# Nanobody substitutions against a thioredoxin-like fold protein

The target is a thioredoxin-like fold domain-containing protein from Methanosarcinales.

Target sequence: MDVIVKVFGSDPPCAKCKVAHDIAKKVSERIGEGVVVEKHGALSEEGDKYGIMMTPTVVVNDEIVVVGKAPSEKKLEELIRSKM

Starting nanobody, numbered sequentially rather than by an antibody scheme: QVQLQESGGGLVQPGGSLRLSCAASGFTLSIYTLYWVRQAPEKGLEWVSTILSIDDSTYYKDSVKGRFTVSRDNAKNTLYLQMNSLKPEDAAQYYCARGKGGFRRGLEFDYRGQGTQVTVSS

Folding the sequences together gives this model.
Amino acid sequence: MDVIVKVFGSDPPCAKCKVAHDIAKKVSERIGEGVVVEKHGALSEEGDKYGIMMTPTVVVNDEIVVVGKAPSEKKLEELIRSKM
Amino acid sequence: QVQLQESGGGLVQPGGSLRLSCAASGFTLSIYTLYWVRQAPEKGLEWVSTILSIDDSTYYKDSVKGRFTVSRDNAKNTLYLQMNSLKPEDAAQYYCARGKGGFRRGLEFDYRGQGTQVTVSS
Repeated sequence: MDVIVKVFGSDPPCAKCKVAHDIAKKVSERIGEGVVVEKHGALSEEGDKYGIMMTPTVVVNDEIVVVGKAPSEKKLEELIRSKM
Repeated sequence: QVQLQESGGGLVQPGGSLRLSCAASGFTLSIYTLYWVRQAPEKGLEWVSTILSIDDSTYYKDSVKGRFTVSRDNAKNTLYLQMNSLKPEDAAQYYCARGKGGFRRGLEFDYRGQGTQVTVSS
């Protein structure tokens, strides 16, 4: 089963939103198979599911893990691998 | 099996303090986002506080901000809620929870304990 990483950002994307998405992509590429990165708008239908209050927000397997800032690359990788 | 067990509730006077504990078994508490929620009689479940899995950032309902502090002790696999300056409106059954949810409306949890009662009386 894939680990799904959702990055919620503003439209247009803020600077931290771009960084958060880039970090999620880098981590996904380093891990390889089993990780899917999705980009979503904070005001989208998907964002409403989580009650997104700030951008960026990062959700891993339906769990909010980072709010209002870009994640640490190291910590995000460790978290994703712990769910594989 | 995954289990959460709350304790530390009781009867206090307005302005008093309590420290709730939530002992986790069957999973590593430090890698999950955890919630404190509460329910008063004839009311729905109300979000109180969140501690995030990745960096332990904390968030609070506006009415408890500055009075309540969520924390965890990873060595003891235990979540805490320090409640200061308690008010009658804080009286409720308090639960710790793990799961898939937002900060406010629409909370969905895969595990929740039985709760611990907090009573505030004059």

All structures and binding outcomes here are computational predictions, not measurements.

## T33V and F103L

The first variant combines T33V in the nanobody's CDR1 with F103L in CDR3, and it is predicted to bind worse than the starting design. The substitutions remove a hydroxyl and an aromatic ring. Neither design can be placed reliably on the target, so contacts do not explain the loss.

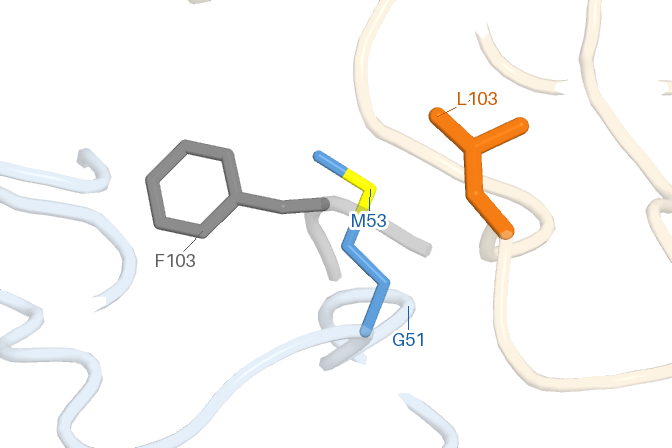
F103L near target G51 and M53, with the old binder overlaid on the new pose, the old side chain gray, the new one orange and target residues blue. These views use one predicted model apiece and draw its polar contacts as dashes; the text counts only contacts that most of the models share.

## G102R and F103V

With G102R and F103V in CDR3, predicted binding is reduced relative to the start. A flexible glycine becomes large and positively charged, while its aromatic neighbor shrinks. The binding geometry remains uncertain, and the two effects cannot be separated.

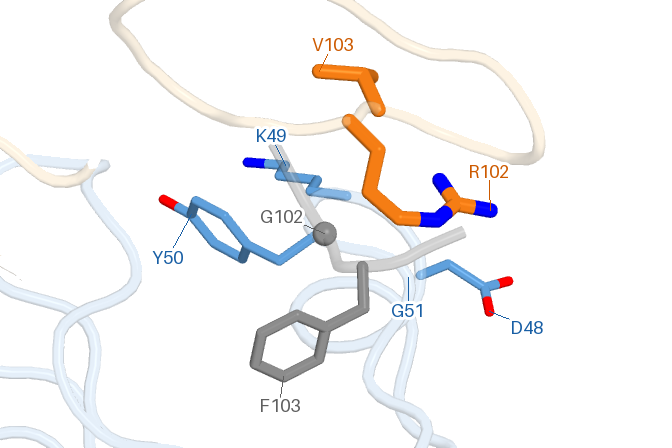
G102R and F103V near target D48, K49, Y50 and G51, with the old binder overlaid on the new pose.

## D55S and K100G

Pairing D55S in CDR2 with K100G in CDR3 is expected to hurt the starting design. The pair removes a negative and a positive charge, but without a dependable complex the decline cannot be traced to any interaction.

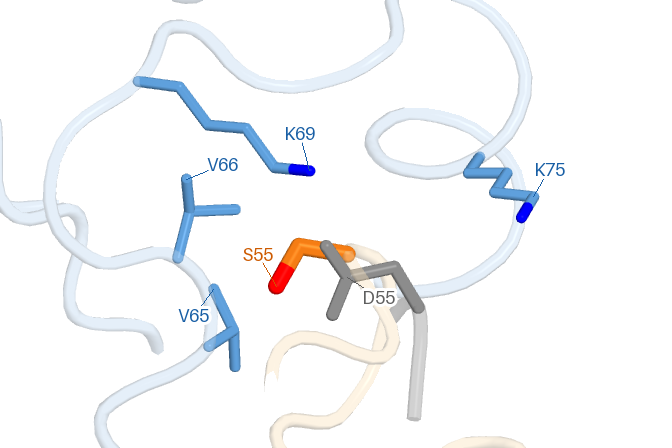
D55S with target V65, V66, K69 and K75.

## S57R and R104Y

S57R in CDR2 and R104Y in CDR3 have a negative predicted effect compared with the start. One loop gains an arginine, and the other trades one for an aromatic ring. The model again finds no convincing way to seat the nanobody.

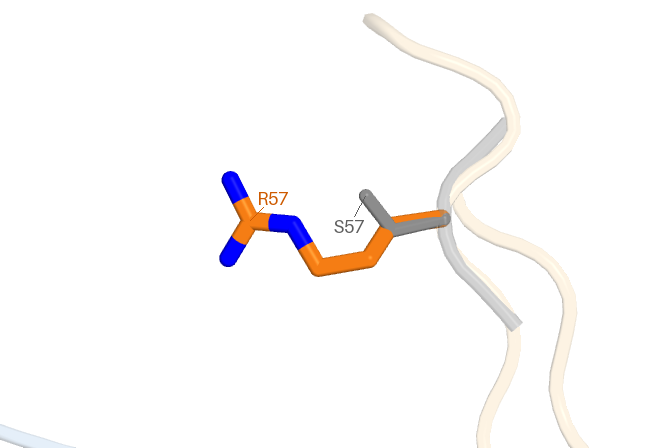
S57R, with the old binder overlaid on the new pose and no target residue near enough to show.

## S53H and G102F

A variant carrying S53H in CDR2 and G102F in CDR3 is less likely to bind than the start, by the model. Both substitutions put rings in place of very small residues. Whether these crowd the target is unclear, since the placement is still unresolved.

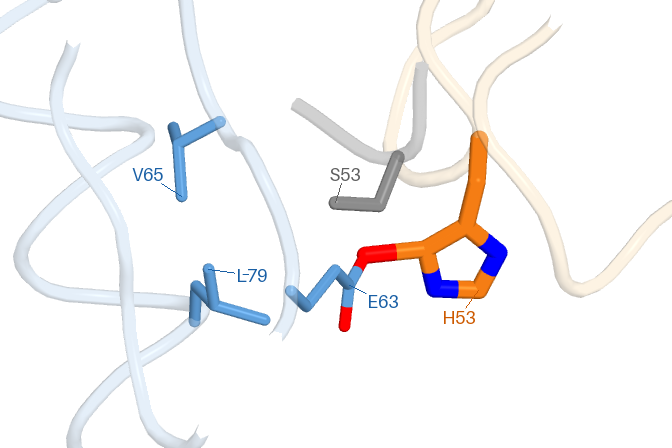
S53H with target E63, V65 and L79.

## I31H

I31H in CDR1 leaves predicted binding essentially unchanged. Neither the hydrophobic isoleucine nor the more polar histidine yields a well-defined complex, so the comparison says little about this position. The starting design remains the current lead.

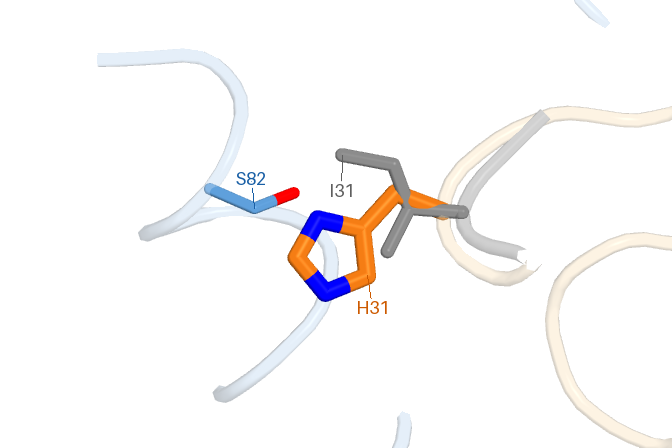
I31H with target S82.

## S53V

With S53V in CDR2, predicted binding is improved. The nanobody now adopts a defined position, with its V53 resting against target V65, in a strand, and target L79, in a helix. Replacing a hydroxyl with a compact nonpolar branch plausibly lets it cover the hydrophobic surface between the two.

In this complex, binder L52 lies along target I64, V65, V66 and V67, while CDR1 reaches target E63 and K83. The variant becomes the current lead.

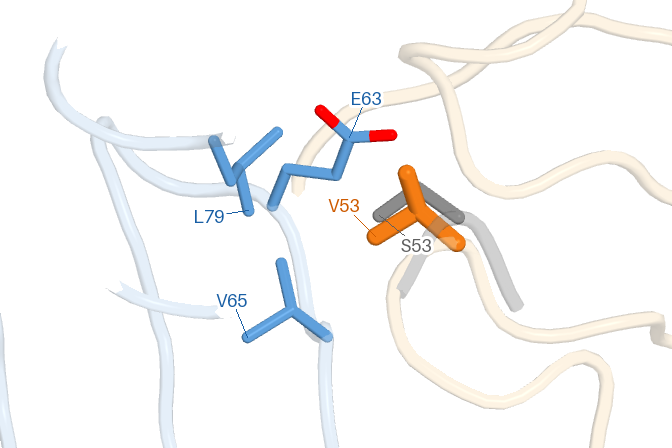
S53V with target E63, V65 and L79.

## I31H and T33I

Adding I31H and T33I to CDR1 of the current lead sharply reduces predicted binding. In the lead, the backbone of binder I31 hydrogen-bonds to target K83. Binder T33 sits against target E63, bonds to it through its own backbone, and also hydrogen-bonds to the backbone of target I64.

The variant has no reliable placement. Isoleucine is bulkier than threonine and lacks its hydroxyl, which may suit this polar spot poorly, although I31H could also contribute.

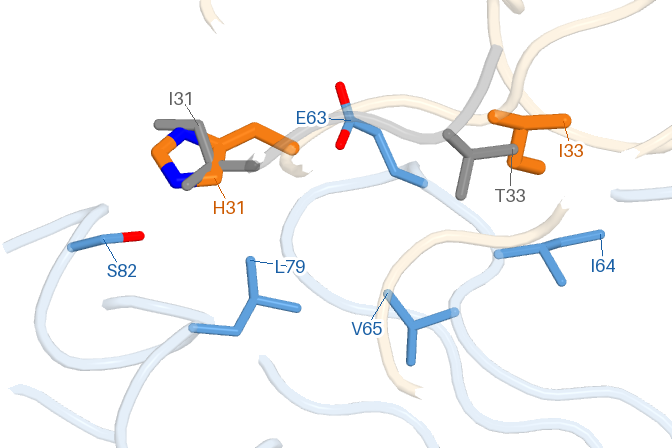
I31H and T33I with target E63, I64, V65, L79 and S82.

## I31V and T33Y

The variant with I31V and T33Y is predicted to bind far worse than the current lead. The defined complex disappears, including the hydrogen bonds from these positions to target E63, I64 and K83. Tyrosine retains a hydroxyl but holds it much farther out, so it probably cannot stand in for threonine beside the strand. The shorter side chain at binder position 31 may share responsibility.

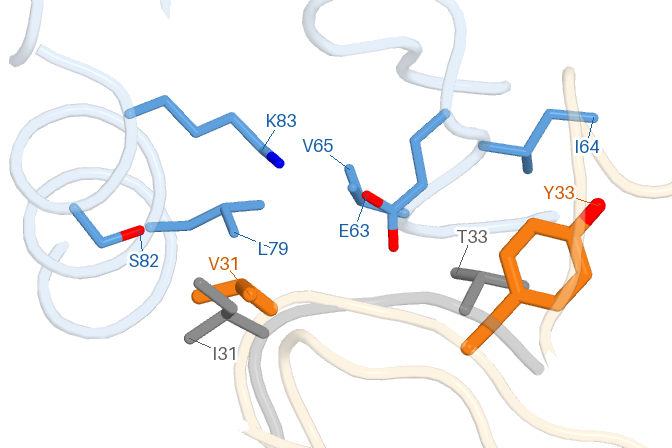
I31V and T33Y with target E63, I64, V65, L79, S82 and K83.

## Y32V

On its own, Y32V in CDR1 is expected to hurt. The lead's Y32 only grazes target E63 and K83, and valine keeps just the faint contact with E63. The backbone hydrogen bond from binder I31 to target K83 is also lost. The ring may therefore help position the loop, despite making little direct contact.

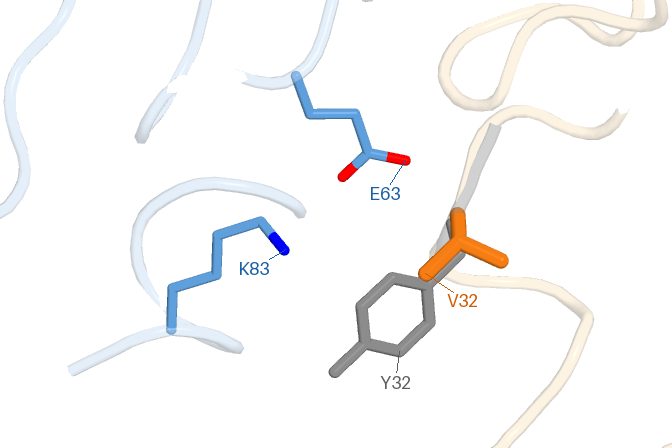
Y32V with target E63 and K83.

## T33R and L52W

For T33R in CDR1 with L52W in CDR2, the predicted effect is strongly negative. Both original residues lie against the same target strand, T33 at target E63 and I64, and L52 along target I64 through V67. With the larger replacements, the model no longer settles on a complex. Crowding is a reasonable inference, though it cannot be assigned to either substitution.

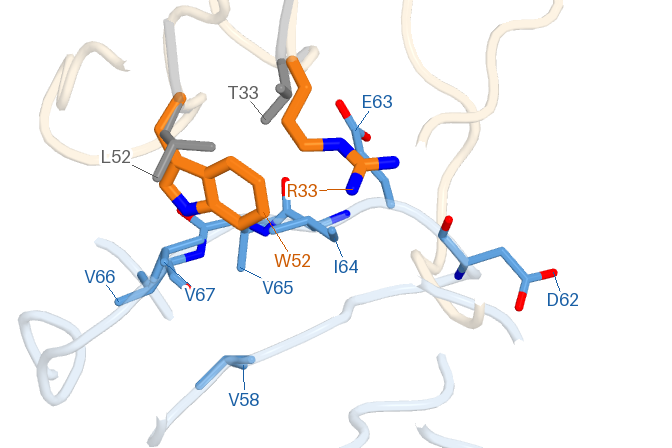
T33R and L52W, with the variant overlaid on the earlier design's pose, near target V58 and D62 through V67.

## I31M and F103R

Together, I31M in CDR1 and F103R in CDR3 make the nanobody less likely to bind, by the model. The lead's F103 nestles against target M53, I64 and V67, and its I31 backbone bonds to target K83. The variant's placement is uncertain. A charged arginine seems a poor match for that nonpolar cluster, but the methionine's part is unknown.

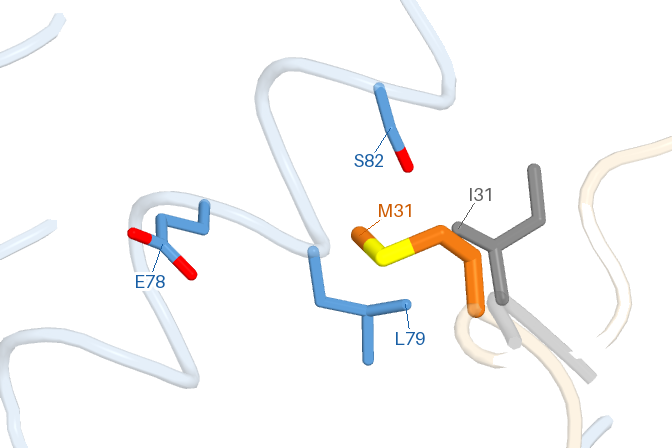
I31M with target E78, L79 and S82.

## I31F and G106N

I31F in CDR1 and G106N in CDR3 are expected to help. Binder F31 keeps the backbone hydrogen bond to target K83 and adds packing against L79 and S82 on the target helix. Where glycine made no consistent contact, binder N106 hydrogen-bonds to the backbone of target D48 and K49 and leans against K49.

A broad ring suits the exposed leucine, and an amide suits backbone polar groups, so either or both may supply the gain. Although binder I54 loses contact with target V66, both substitutions join S53V in the current lead.

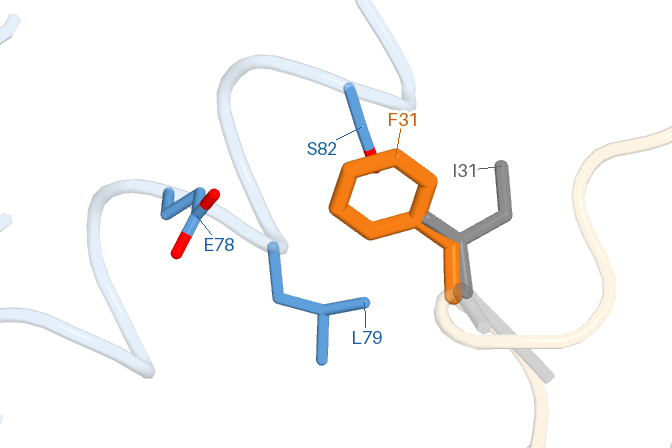
I31F with target E78, L79 and S82.

## S57A and K100R

Predicted binding is about the same after S57A in CDR2 and K100R in CDR3. Binder S57 only brushes target K69, so alanine gives up little. Binder R100 lies against the acidic target D62 as lysine did, preserving a long, positive side chain there. Neither substitution is carried forward.

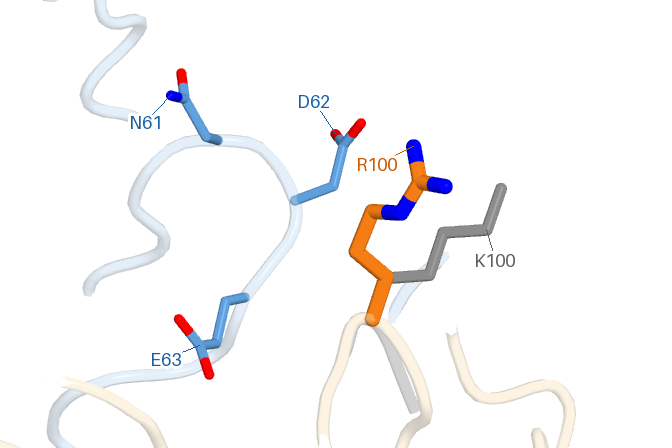
K100R with target N61, D62 and E63.

## V53S and K100F

Combining the reversion V53S with K100F greatly reduces predicted binding. Serine removes the nonpolar group that covered target V65 and L79, and phenylalanine removes the positive charge beside target D62. No dependable complex remains. This agrees with the earlier benefit of S53V alone, although K100F may add to the loss.

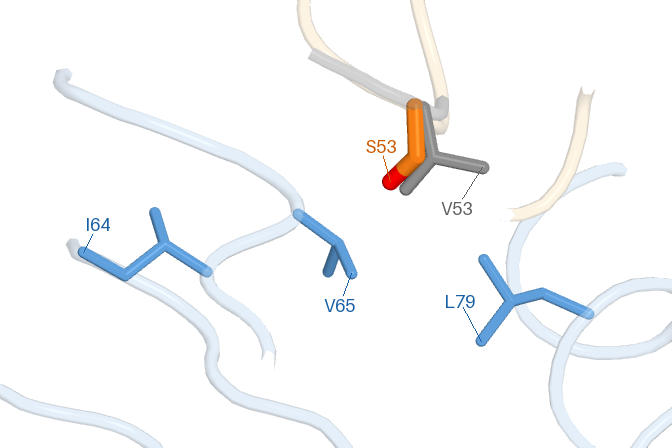
V53S with target I64, V65 and L79.

## F31R and V53Y

With F31R and V53Y, the nanobody is predicted to bind much worse than the current lead. The lead's F31 and V53 both touch target L79, with F31 also meeting target S82 and K83, and V53 meeting target V65. The variant cannot be positioned with confidence. Arginine brings charge to a largely hydrophobic patch and tyrosine may be too large for the valine's space, so either could be disruptive.

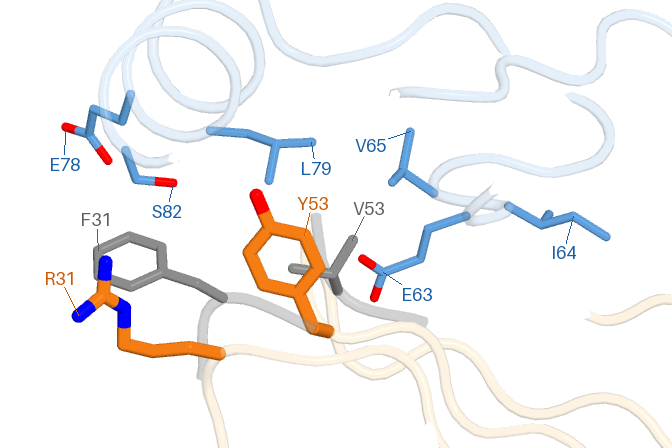
F31R and V53Y with target E63, I64, V65, E78, L79 and S82.

## Y32H and I54L

With Y32H in CDR1 and I54L in CDR2, predicted binding is greatly improved. Binder H32 keeps the tyrosine's packing against target E63 and adds a hydrogen bond to it, a natural pairing of imidazole and glutamate. Binder L54 retains the backbone-to-backbone hydrogen bond with target V65 and the packing against target V65, K75, L76 and L79. Its backbone also gains a hydrogen bond to target K75, perhaps because leucine's different branching lets the loop settle differently.

Binder T33 loses its packing and backbone hydrogen bond with target E63. The new interactions apparently outweigh this, though their separate contributions are unknown, and both substitutions are kept.

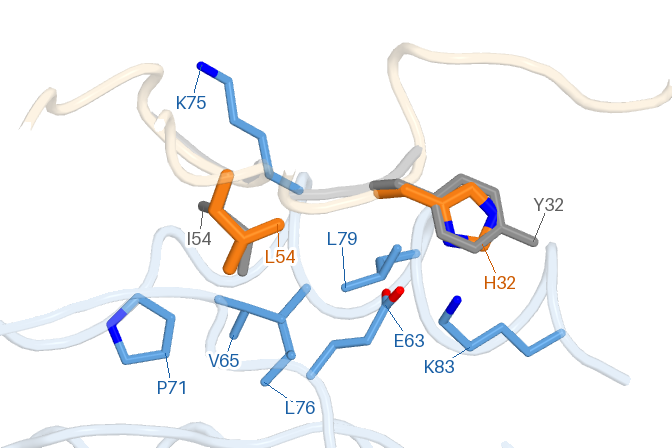
Y32H and I54L with target E63, V65, P71, K75, L76, L79 and K83.

## The design with I31F, Y32H, S53V, I54L and G106N

The best design overall carries these five substitutions. It is predicted to bind far better than the start, with a confidently modelled interface.

Final sequence: QVQLQESGGGLVQPGGSLRLSCAASGFTLSFHTLYWVRQAPEKGLEWVSTILVLDDSTYYKDSVKGRFTVSRDNAKNTLYLQMNSLKPEDAAQYYCARGKGGFRRNLEFDYRGQGTQVTVSS

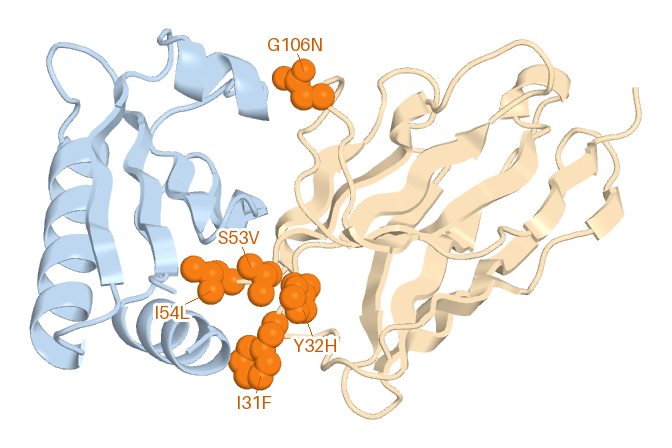
The final complex, with the target pale blue, the binder pale orange and side chains that differ from the start as orange spheres.

## What the predictions favor

The predictions favor a hydrophobic CDR2 against the target's E63–V67 strand and the neighboring helix. Binder L52 follows the strand, V53 bridges target V65 and L79, and L54 combines packing with backbone hydrogen bonds. A compact nonpolar residue at binder position 53 has the clearest support, since S53V is the only gain from a lone substitution. Nearby, binder D55 forms a salt bridge with target K69, and binder Y59 covers target V67.

In CDR1, the favored arrangement is phenylalanine at 31 against target L79 and S82, a hydrogen-bonding ring at 32 facing target E63, and threonine at 33 bonded to the backbone of target I64. In CDR3, it is lysine or arginine at 100 beside target D62, phenylalanine at 103 on target M53 and V67, and asparagine at 106 reaching the backbone of target D48 and K49.

The predictions disfavor valine at binder position 32. They also caution against replacing binder T33 or F103, enlarging L52 to tryptophan, putting serine or a ring at 53, placing arginine at 31, or removing the charge at 100. These latter cautions are less certain, because each rests largely or wholly on paired substitutions.